Interviewer: The target is hydroxymyristoyl-ACP dehydratase from Bacteroidota.

Target sequence: MLVQGKPILDIIPQRPPFVMIDALVECDRTSSISGLYITEDNIFSENGLFTEPGLIENIAQTVAAGASYYFKNFGDGGDEVPMGYIGAIKDLEINFLPKVNSNITTEVKTMHEILDITIIVGKVFSDGKLAAECSMKIFIDRANEILKL

Starting minibinder sequence: MDFGIIIVADEKKEEKAKEVVKEFKEDPEKFVEKVKDLEYLIKLLRNLVKDDDEDEDDLPEMEAEEFENGAVYAEARDKNKNLKGYIKVFKDN

A model of the two together, with the target as the first chain:
Amino acid sequence: MLVQGKPILDIIPQRPPFVMIDALVECDRTSSISGLYITEDNIFSENGLFTEPGLIENIAQTVAAGASYYFKNFGDGGDEVPMGYIGAIKDLEINFLPKVNSNITTEVKTMHEILDITIIVGKVFSDGKLAAECSMKIFIDRANEILKL
Amino acid sequence: MDFGIIIVADEKKEEKAKEVVKEFKEDPEKFVEKVKDLEYLIKLLRNLVKDDDEDEDDLPEMEAEEFENGAVYAEARDKNKNLKGYIKVFKDN
């Protein structure tokens, strides 16, 4: 467990009510694993289920958190403030929607990384079963070091 | 006051999405005031998800919401309820 709870806000640009991870379990340069406990009051929970926008955000935030954590802890030691990103969905396959009051685990792997463009595949697991899989193109726009003032 | 923006759009609309983010970054406070008009937010999203060769009868369904903390969200779905994209704008607490 690398990051858990409120400190997650230091490694993703999203803020409430759009925070869709609550833990970063593992990461290396090309992969990350996150966790989320899905509550009934989550904005993407409907009829007791965690819906498609939540799954997409969960995958995207896993990418952002892993990249930010890796850069901060294994990079040149500079601070980096997350700003925002643009995602493009290439493929989304949903086998089932996770239930409210359950935990999901999300695994992302970087397939290609060219300049500020990252292509990833994300997999969301609920109760040990593959709930969703998504291929995404991610553009991460980061604040420069001037924001350290 | 810090703000964030997240856009999920069709891959073909990548450059248009970058233009929206650029406008946001140039003047975040002005951008936030504009998108409090949810019809404007929906218009932005429509331009990011509309396929040029789609039938006019197959236009995406749009929904938008403002939350109590001032965050705004809009999403677009096709006629089969598949998510086509979304925009959200939020504040740093």

All structures and binding effects discussed here are computed predictions, not laboratory measurements.

The first variant makes the binder substitutions I6M, Y73P and K81L. What happens?

Designer: In the starting design, I6 rests against target Q14, G84 and Y85, Y73 lies against target F18 and F44, and K81 grazes target E52. The variant ranks lower and cannot be placed reliably on the target, so the start remains the running best. Proline may disrupt the binder's third strand, though its effect cannot be separated from the others.

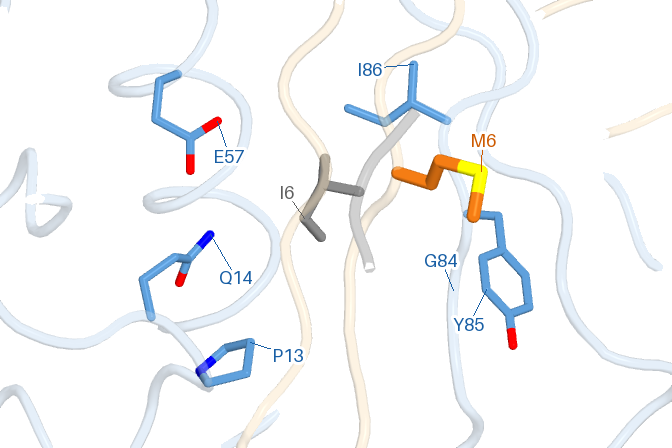
Binder I6M near target Q14, G84 and Y85, with the old side chain gray, the new one orange and target residues blue. Throughout, dashed lines are the polar contacts of just the one model drawn; the text follows the consensus of the predictions, so the two can differ.

Interviewer: What about E14A, Y73L and D92G?

Designer: E14, in the binder's first helix, forms a salt bridge with target K137 and touches F139. Binder Y73 meets the target's F18 and F44, and loop residue D92 pairs with target R15. Predicted binding is reduced, and no dependable pose emerges. Removing two charge pairs and an aromatic ring together plausibly costs too much.

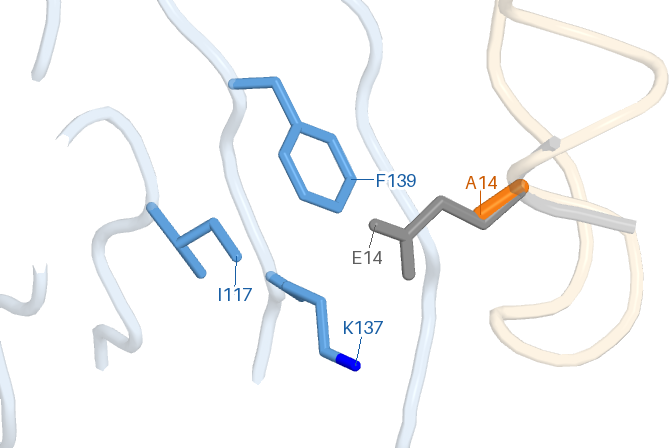
Binder E14A, overlaid on the earlier design's pose, near target I117, K137 and F139.

Interviewer: How do E11D, Y73F and L83I fare?

Designer: Binder loop residue E11 pairs with target K137, and Y73 covers target F18 and F44. Binder L83 touches target E52, P53 and I56, with a backbone hydrogen bond to E52. This is expected to be a weaker binder. Its placement is uncertain, so contacts cannot explain why such conservative changes hurt.

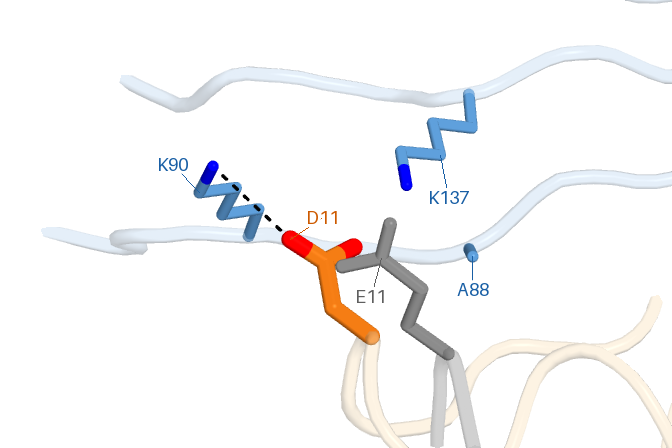
Binder E11D beside target A88, K90 and K137.

Interviewer: And F90Q alone?

Designer: F90, on the binder's fourth strand, sits against target P13, Q14, R15 and F18. The substitution is predicted to strengthen binding and gives a new running best. Glutamine still touches target R15 and F18, and adds hydrogen bonds to the backbone of R15 and P16. This target loop seems to reward a polar partner for its exposed backbone, which a phenyl ring cannot be.

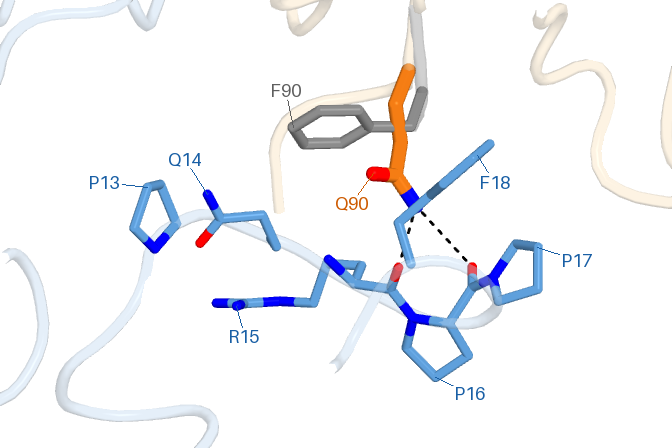
Binder F90Q beside the target loop from P13 to F18.

Interviewer: With Q90 carried forward, what do E11F and L83V do?

Designer: Both sit in binder loops, where E11 now only brushes target A88, I89, K90 and K137, and L83 touches target P53. The pair ranks far lower, with no reliable bound arrangement. A ring may fit poorly near the target's lysines, or valine may strain its loop, but neither is tested alone.

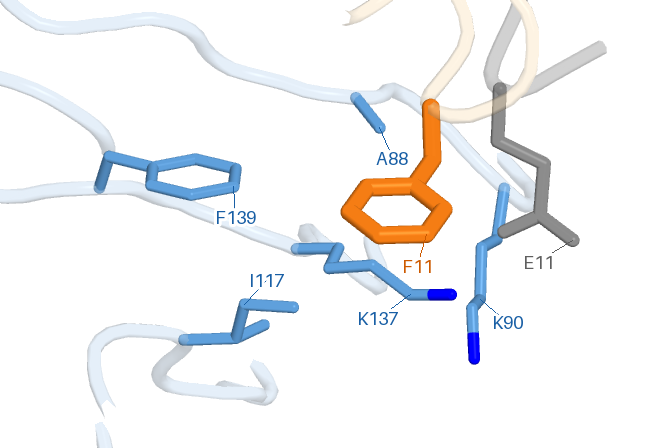
Binder E11F near target A88, K90, K137 and F139.

Interviewer: What follows from E11D, K25Y and Q90I?

Designer: Binder E11 makes those same glancing contacts, and helix residue K25 hardly reaches target D141. Binder Q90 holds the backbone of target R15 and P16. The combination is predicted to be very harmful, and the pose is unresolved. Isoleucine cannot make glutamine's side-chain hydrogen bonds, which is one likely cost.

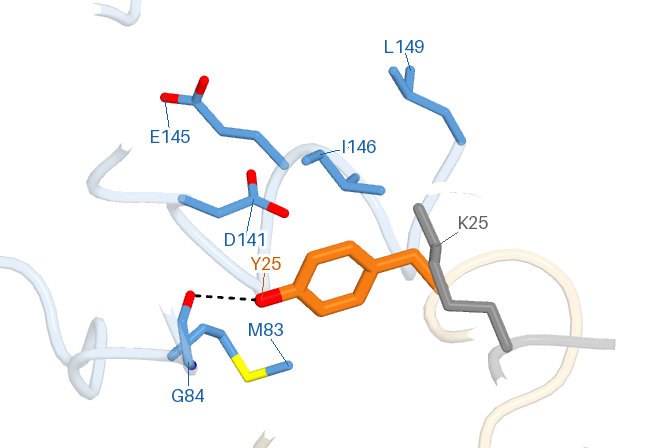
Binder K25Y near target M83, D141 and E145.

Interviewer: How about Y86F with Q90M?

Designer: Y86, on the binder's fourth strand, lies against target P53, I56 and E57 and hydrogen-bonds to E57. Binder Q90 bonds to the target loop's backbone. Predicted binding is reduced, without a trustworthy pose. Both substitutions remove hydrogen-bonding groups, suggesting that similar bulk is not enough at one or both sites.

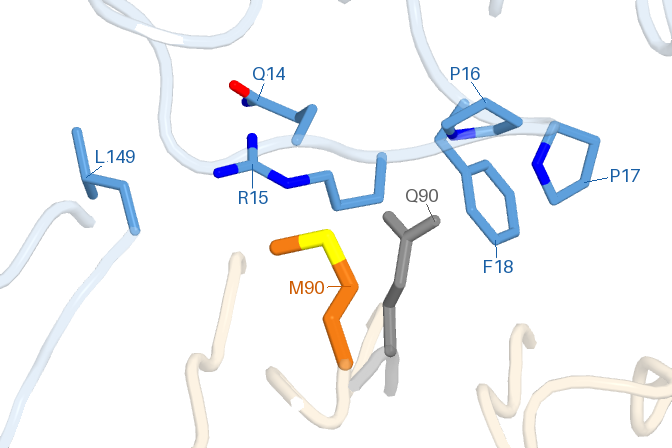
Binder Q90M beside target Q14, R15, P16 and F18.

Interviewer: What happens with A71Y, Y73D and K88L?

Designer: All three binder strand residues touch target F18, while Y73 also reaches target F44 and K88 forms a salt bridge with target E57. The variant is expected to be a much weaker binder and has no convincing placement. It may crowd the target's aromatic patch, put an acid against it and sacrifice a charge pair all at once.

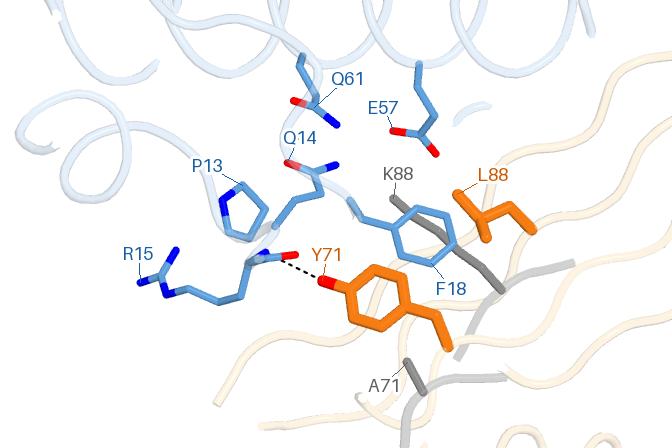
Binder A71Y and K88L near target R15, F18 and E57.

Interviewer: And G4N with Q90I?

Designer: G4, on the binder's first strand, has no consistent target contact, whereas Q90 bonds to the backbone of target R15 and P16. This ranks lower, with its position on the target uncertain. Every nonpolar replacement of Q90 so far accompanies a decline, which fits a role for its hydrogen bonds, although each comes with other substitutions.

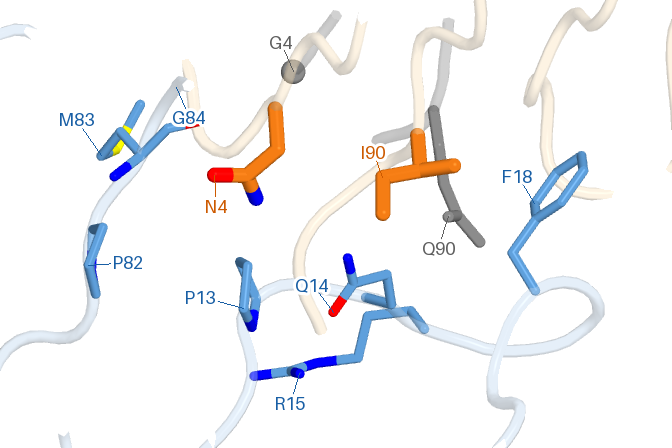
Binder Q90I and G4N near target P13, R15, F18 and M83.

Interviewer: What does E11L do by itself?

Designer: Binder E11 only skims target A88, I89, K90 and K137. Predicted binding is essentially unchanged, and the running best keeps glutamate. Leucine settles against target K137 with no evident benefit, so the charge at this loop position appears dispensable in this design.

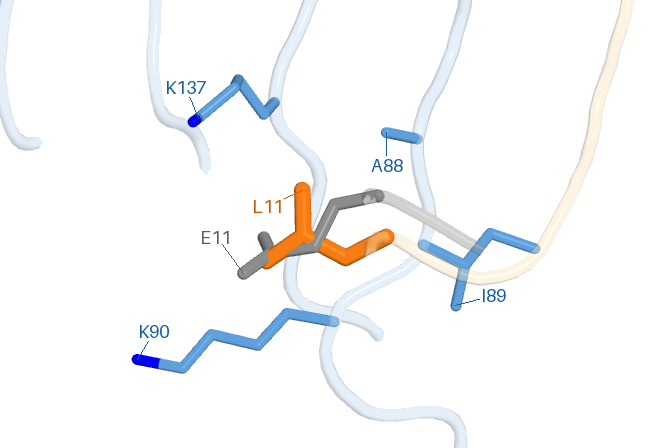
Binder E11L beside target A88, I89, K90 and K137.

Interviewer: What about G4P, V21I and K88Y?

Designer: Binder G4 lacks a steady partner, helix residue V21 touches target I86, and K88 meets target F18 while pairing with E57. Predicted binding is greatly improved, and all three enter the running best. P4 now rests on target P13 and M83, I21 stays on target I86, and Y88 keeps target F18 without the salt bridge. Proline may stiffen the strand while the larger side chains bury more nonpolar surface, but the credit cannot be divided. The gain comes although binder F67 and A71 lose target F18, and Q90 loses its bond to target P16.

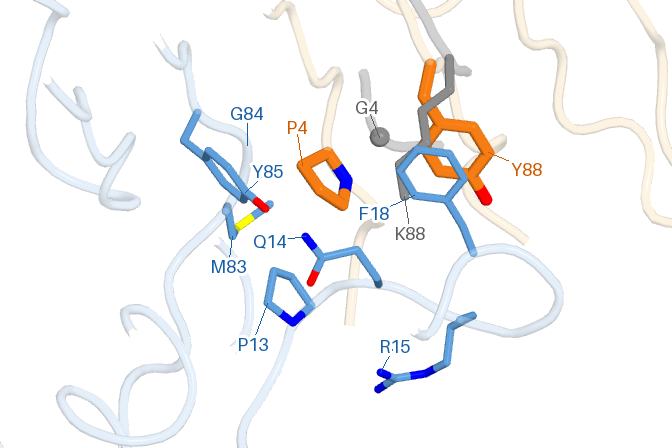
Binder K88Y and G4P near target P13, F18 and M83.

Interviewer: From there, how do K18T, N69S and Y88F fare?

Designer: Binder helix residue K18 lies against target F139 and L149, loop residue N69 hydrogen-bonds to the backbone of target P16, and Y88 touches target F18. The set is predicted to weaken binding. F88 keeps that aromatic contact, but T18 only grazes target I86, and S69 scarcely reaches target P16 and P17. The two shorter side chains probably lack the necessary reach, though the missing tyrosine hydroxyl could also matter.

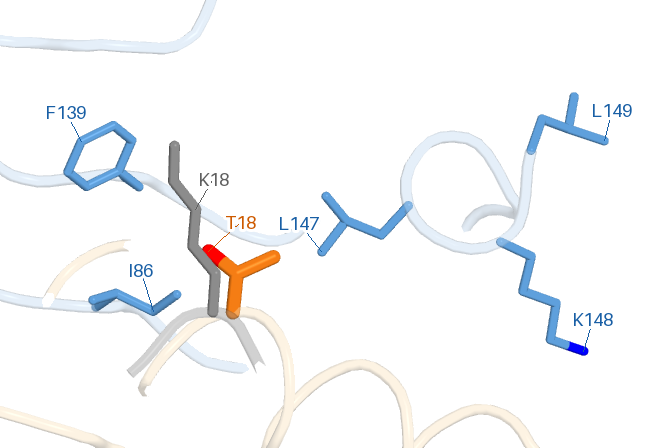
Binder K18T near target I86, F139 and L149.

Interviewer: What comes of I5Q and I7V?

Designer: Both lie on the binder's first strand and make backbone-to-backbone hydrogen bonds, I5 with target Y85, and I7 with target Y85 and G87. The pair is predicted to be helpful and joins the running best. Q5 hydrogen-bonds to target Q14 and E57, and V7 touches target I89. Binder I6 takes over the backbone pairing, while V8 loses its packing against target I56 and I89. The strand appears to slide by one residue, perhaps anchored by glutamine's new polar partners.

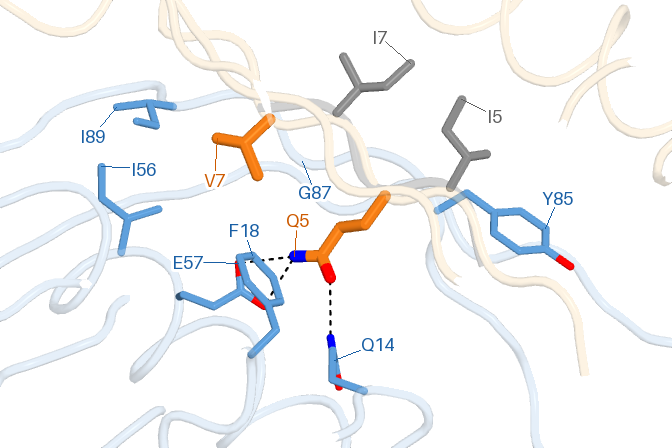
Binder I5Q and I7V near target Q14, E57, Y85, G87 and I89.

Interviewer: How about I6W, E11M and Y86H?

Designer: Binder I6 pairs with the backbone of target Y85 and G87, and E11 now forms salt bridges with target K90 and K137. Binder Y86 touches target I56 and hydrogen-bonds to E57. The variant ranks far lower. H86 preserves that hydrogen bond, but M11 merely contacts target A88, and W6 gives up the backbone pairing and just brushes target I86. Bulky tryptophan may pry the strands apart, with the lost salt bridges possibly adding to the cost.

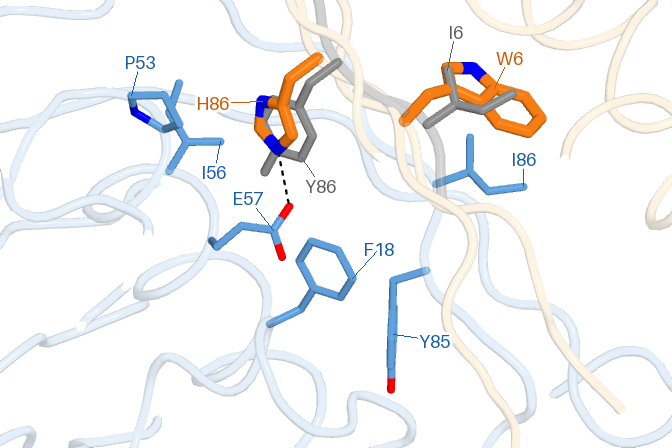
Binder Y86H and I6W near target I56, E57, Y85 and I86.

Interviewer: And Q5L alone?

Designer: Binder Q5 hydrogen-bonds to target Q14 and E57. Replacing it is predicted to weaken binding sharply. Leucine makes only faint contact with target G84 and Y85, and binder F3 and P4 both lose their packing on Y85. This single substitution suggests that glutamine's bonds position the whole start of the strand, a job that neither leucine nor the original isoleucine can do in the same way.

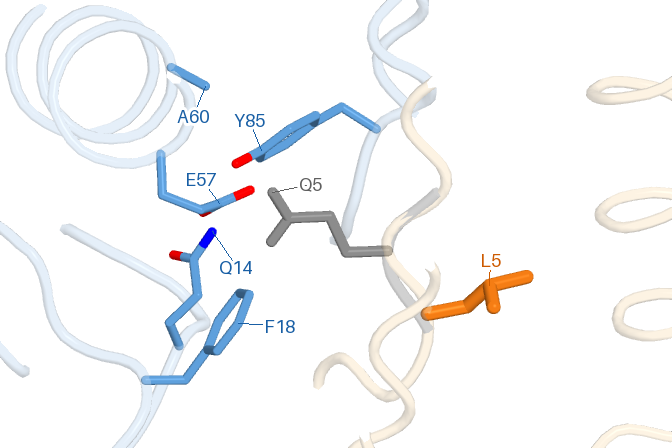
Binder Q5L near target Q14, E57 and Y85.

Interviewer: What does P4F do?

Designer: Binder P4 rests against target Y85. The variant is expected to be a weaker binder. Phenylalanine hardly meets target G84 and Y85, and the binder's helix loses some packing against target K137, I86 and Y85. Proline's compact, constrained shape probably matters more here than nonpolar bulk.

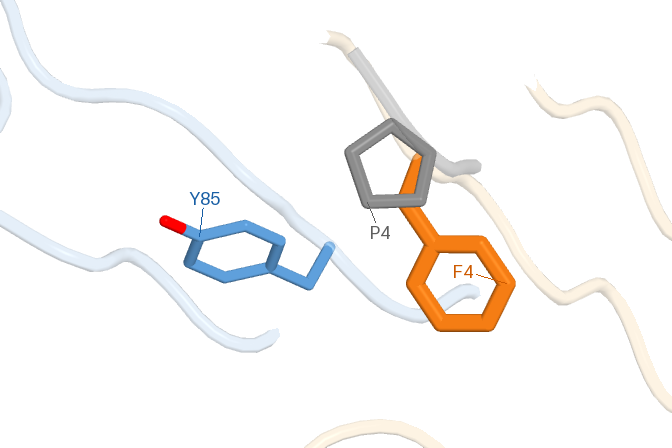
Binder P4F beside target Y85.

Interviewer: What happens with F3I, D10A and R77D?

Designer: F3, on the binder's first strand, nestles against target P13, Q14, M83 and Y85. Binder loop residue D10 grazes target I89, and R77, on the third strand, pairs with target E52. Predicted binding is greatly reduced, with no credible pose. Aspartate could repel target E52, and isoleucine may fill the ring's space poorly, but their separate effects are unknown.

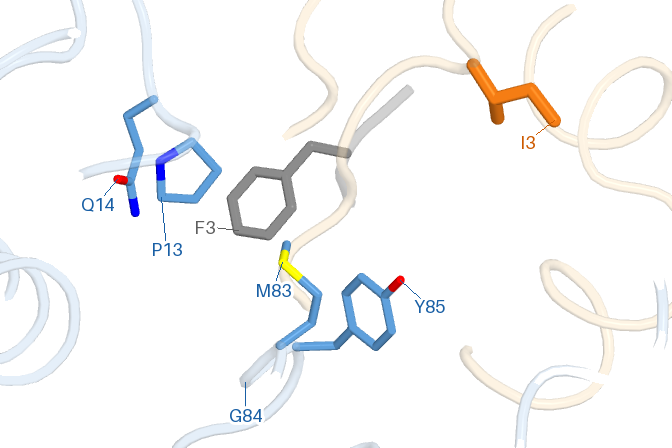
Binder F3I, overlaid on the earlier design's pose, near target P13, Q14, M83 and Y85.

Interviewer: Which design is best overall?

Designer: The one carrying G4P, I5Q, I7V, V21I, K88Y and F90Q. It ranks far higher than the start, and its interface is predicted with confidence.

Its sequence is: MDFPQIVVADEKKEEKAKEVIKEFKEDPEKFVEKVKDLEYLIKLLRNLVKDDDEDEDDLPEMEAEEFENGAVYAEARDKNKNLKGYIYVQKDN

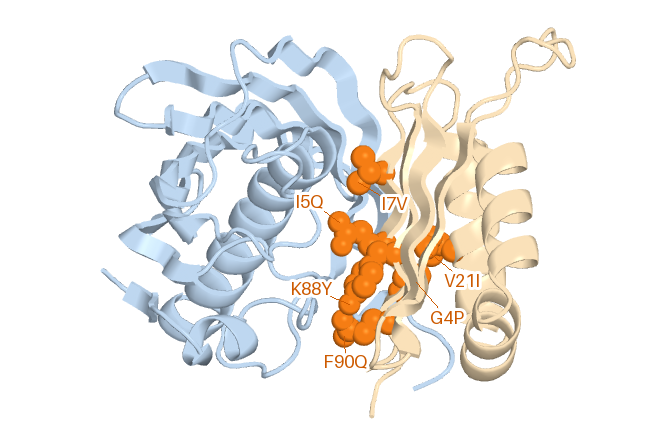
The whole final complex, with the target pale blue, the binder pale orange and side chains that differ from the start as orange spheres.

Interviewer: What does this target want from a binder?

Designer: The predictions favor a binder strand that pairs, through the backbone at positions 6 and 8, with target Y85, G87 and I89. Single substitutions give the clearest side-chain preferences: proline at binder position 4 against target Y85, glutamine at 5 for target Q14 and E57, and glutamine at 90 for the target's loop backbone around R15.

With less direct support, they favor aromatic binder residues at 73 and 88 over target F18, phenylalanine at 3 near target P13 and M83, and branched nonpolar residues at 7 and 21 against target I89 and I86. Around these, the best model keeps hydrogen bonds from binder N69 and Y86 to target P16 and E57, acids facing target K137, and arginine facing target E52.

They disfavor nonpolar replacements for either glutamine and a large ring at binder position 4. Judging only from combined substitutions, they also argue against tryptophan at 6, proline or an acid at 73, shorter side chains at 18 and 69, and a reversed charge at 77.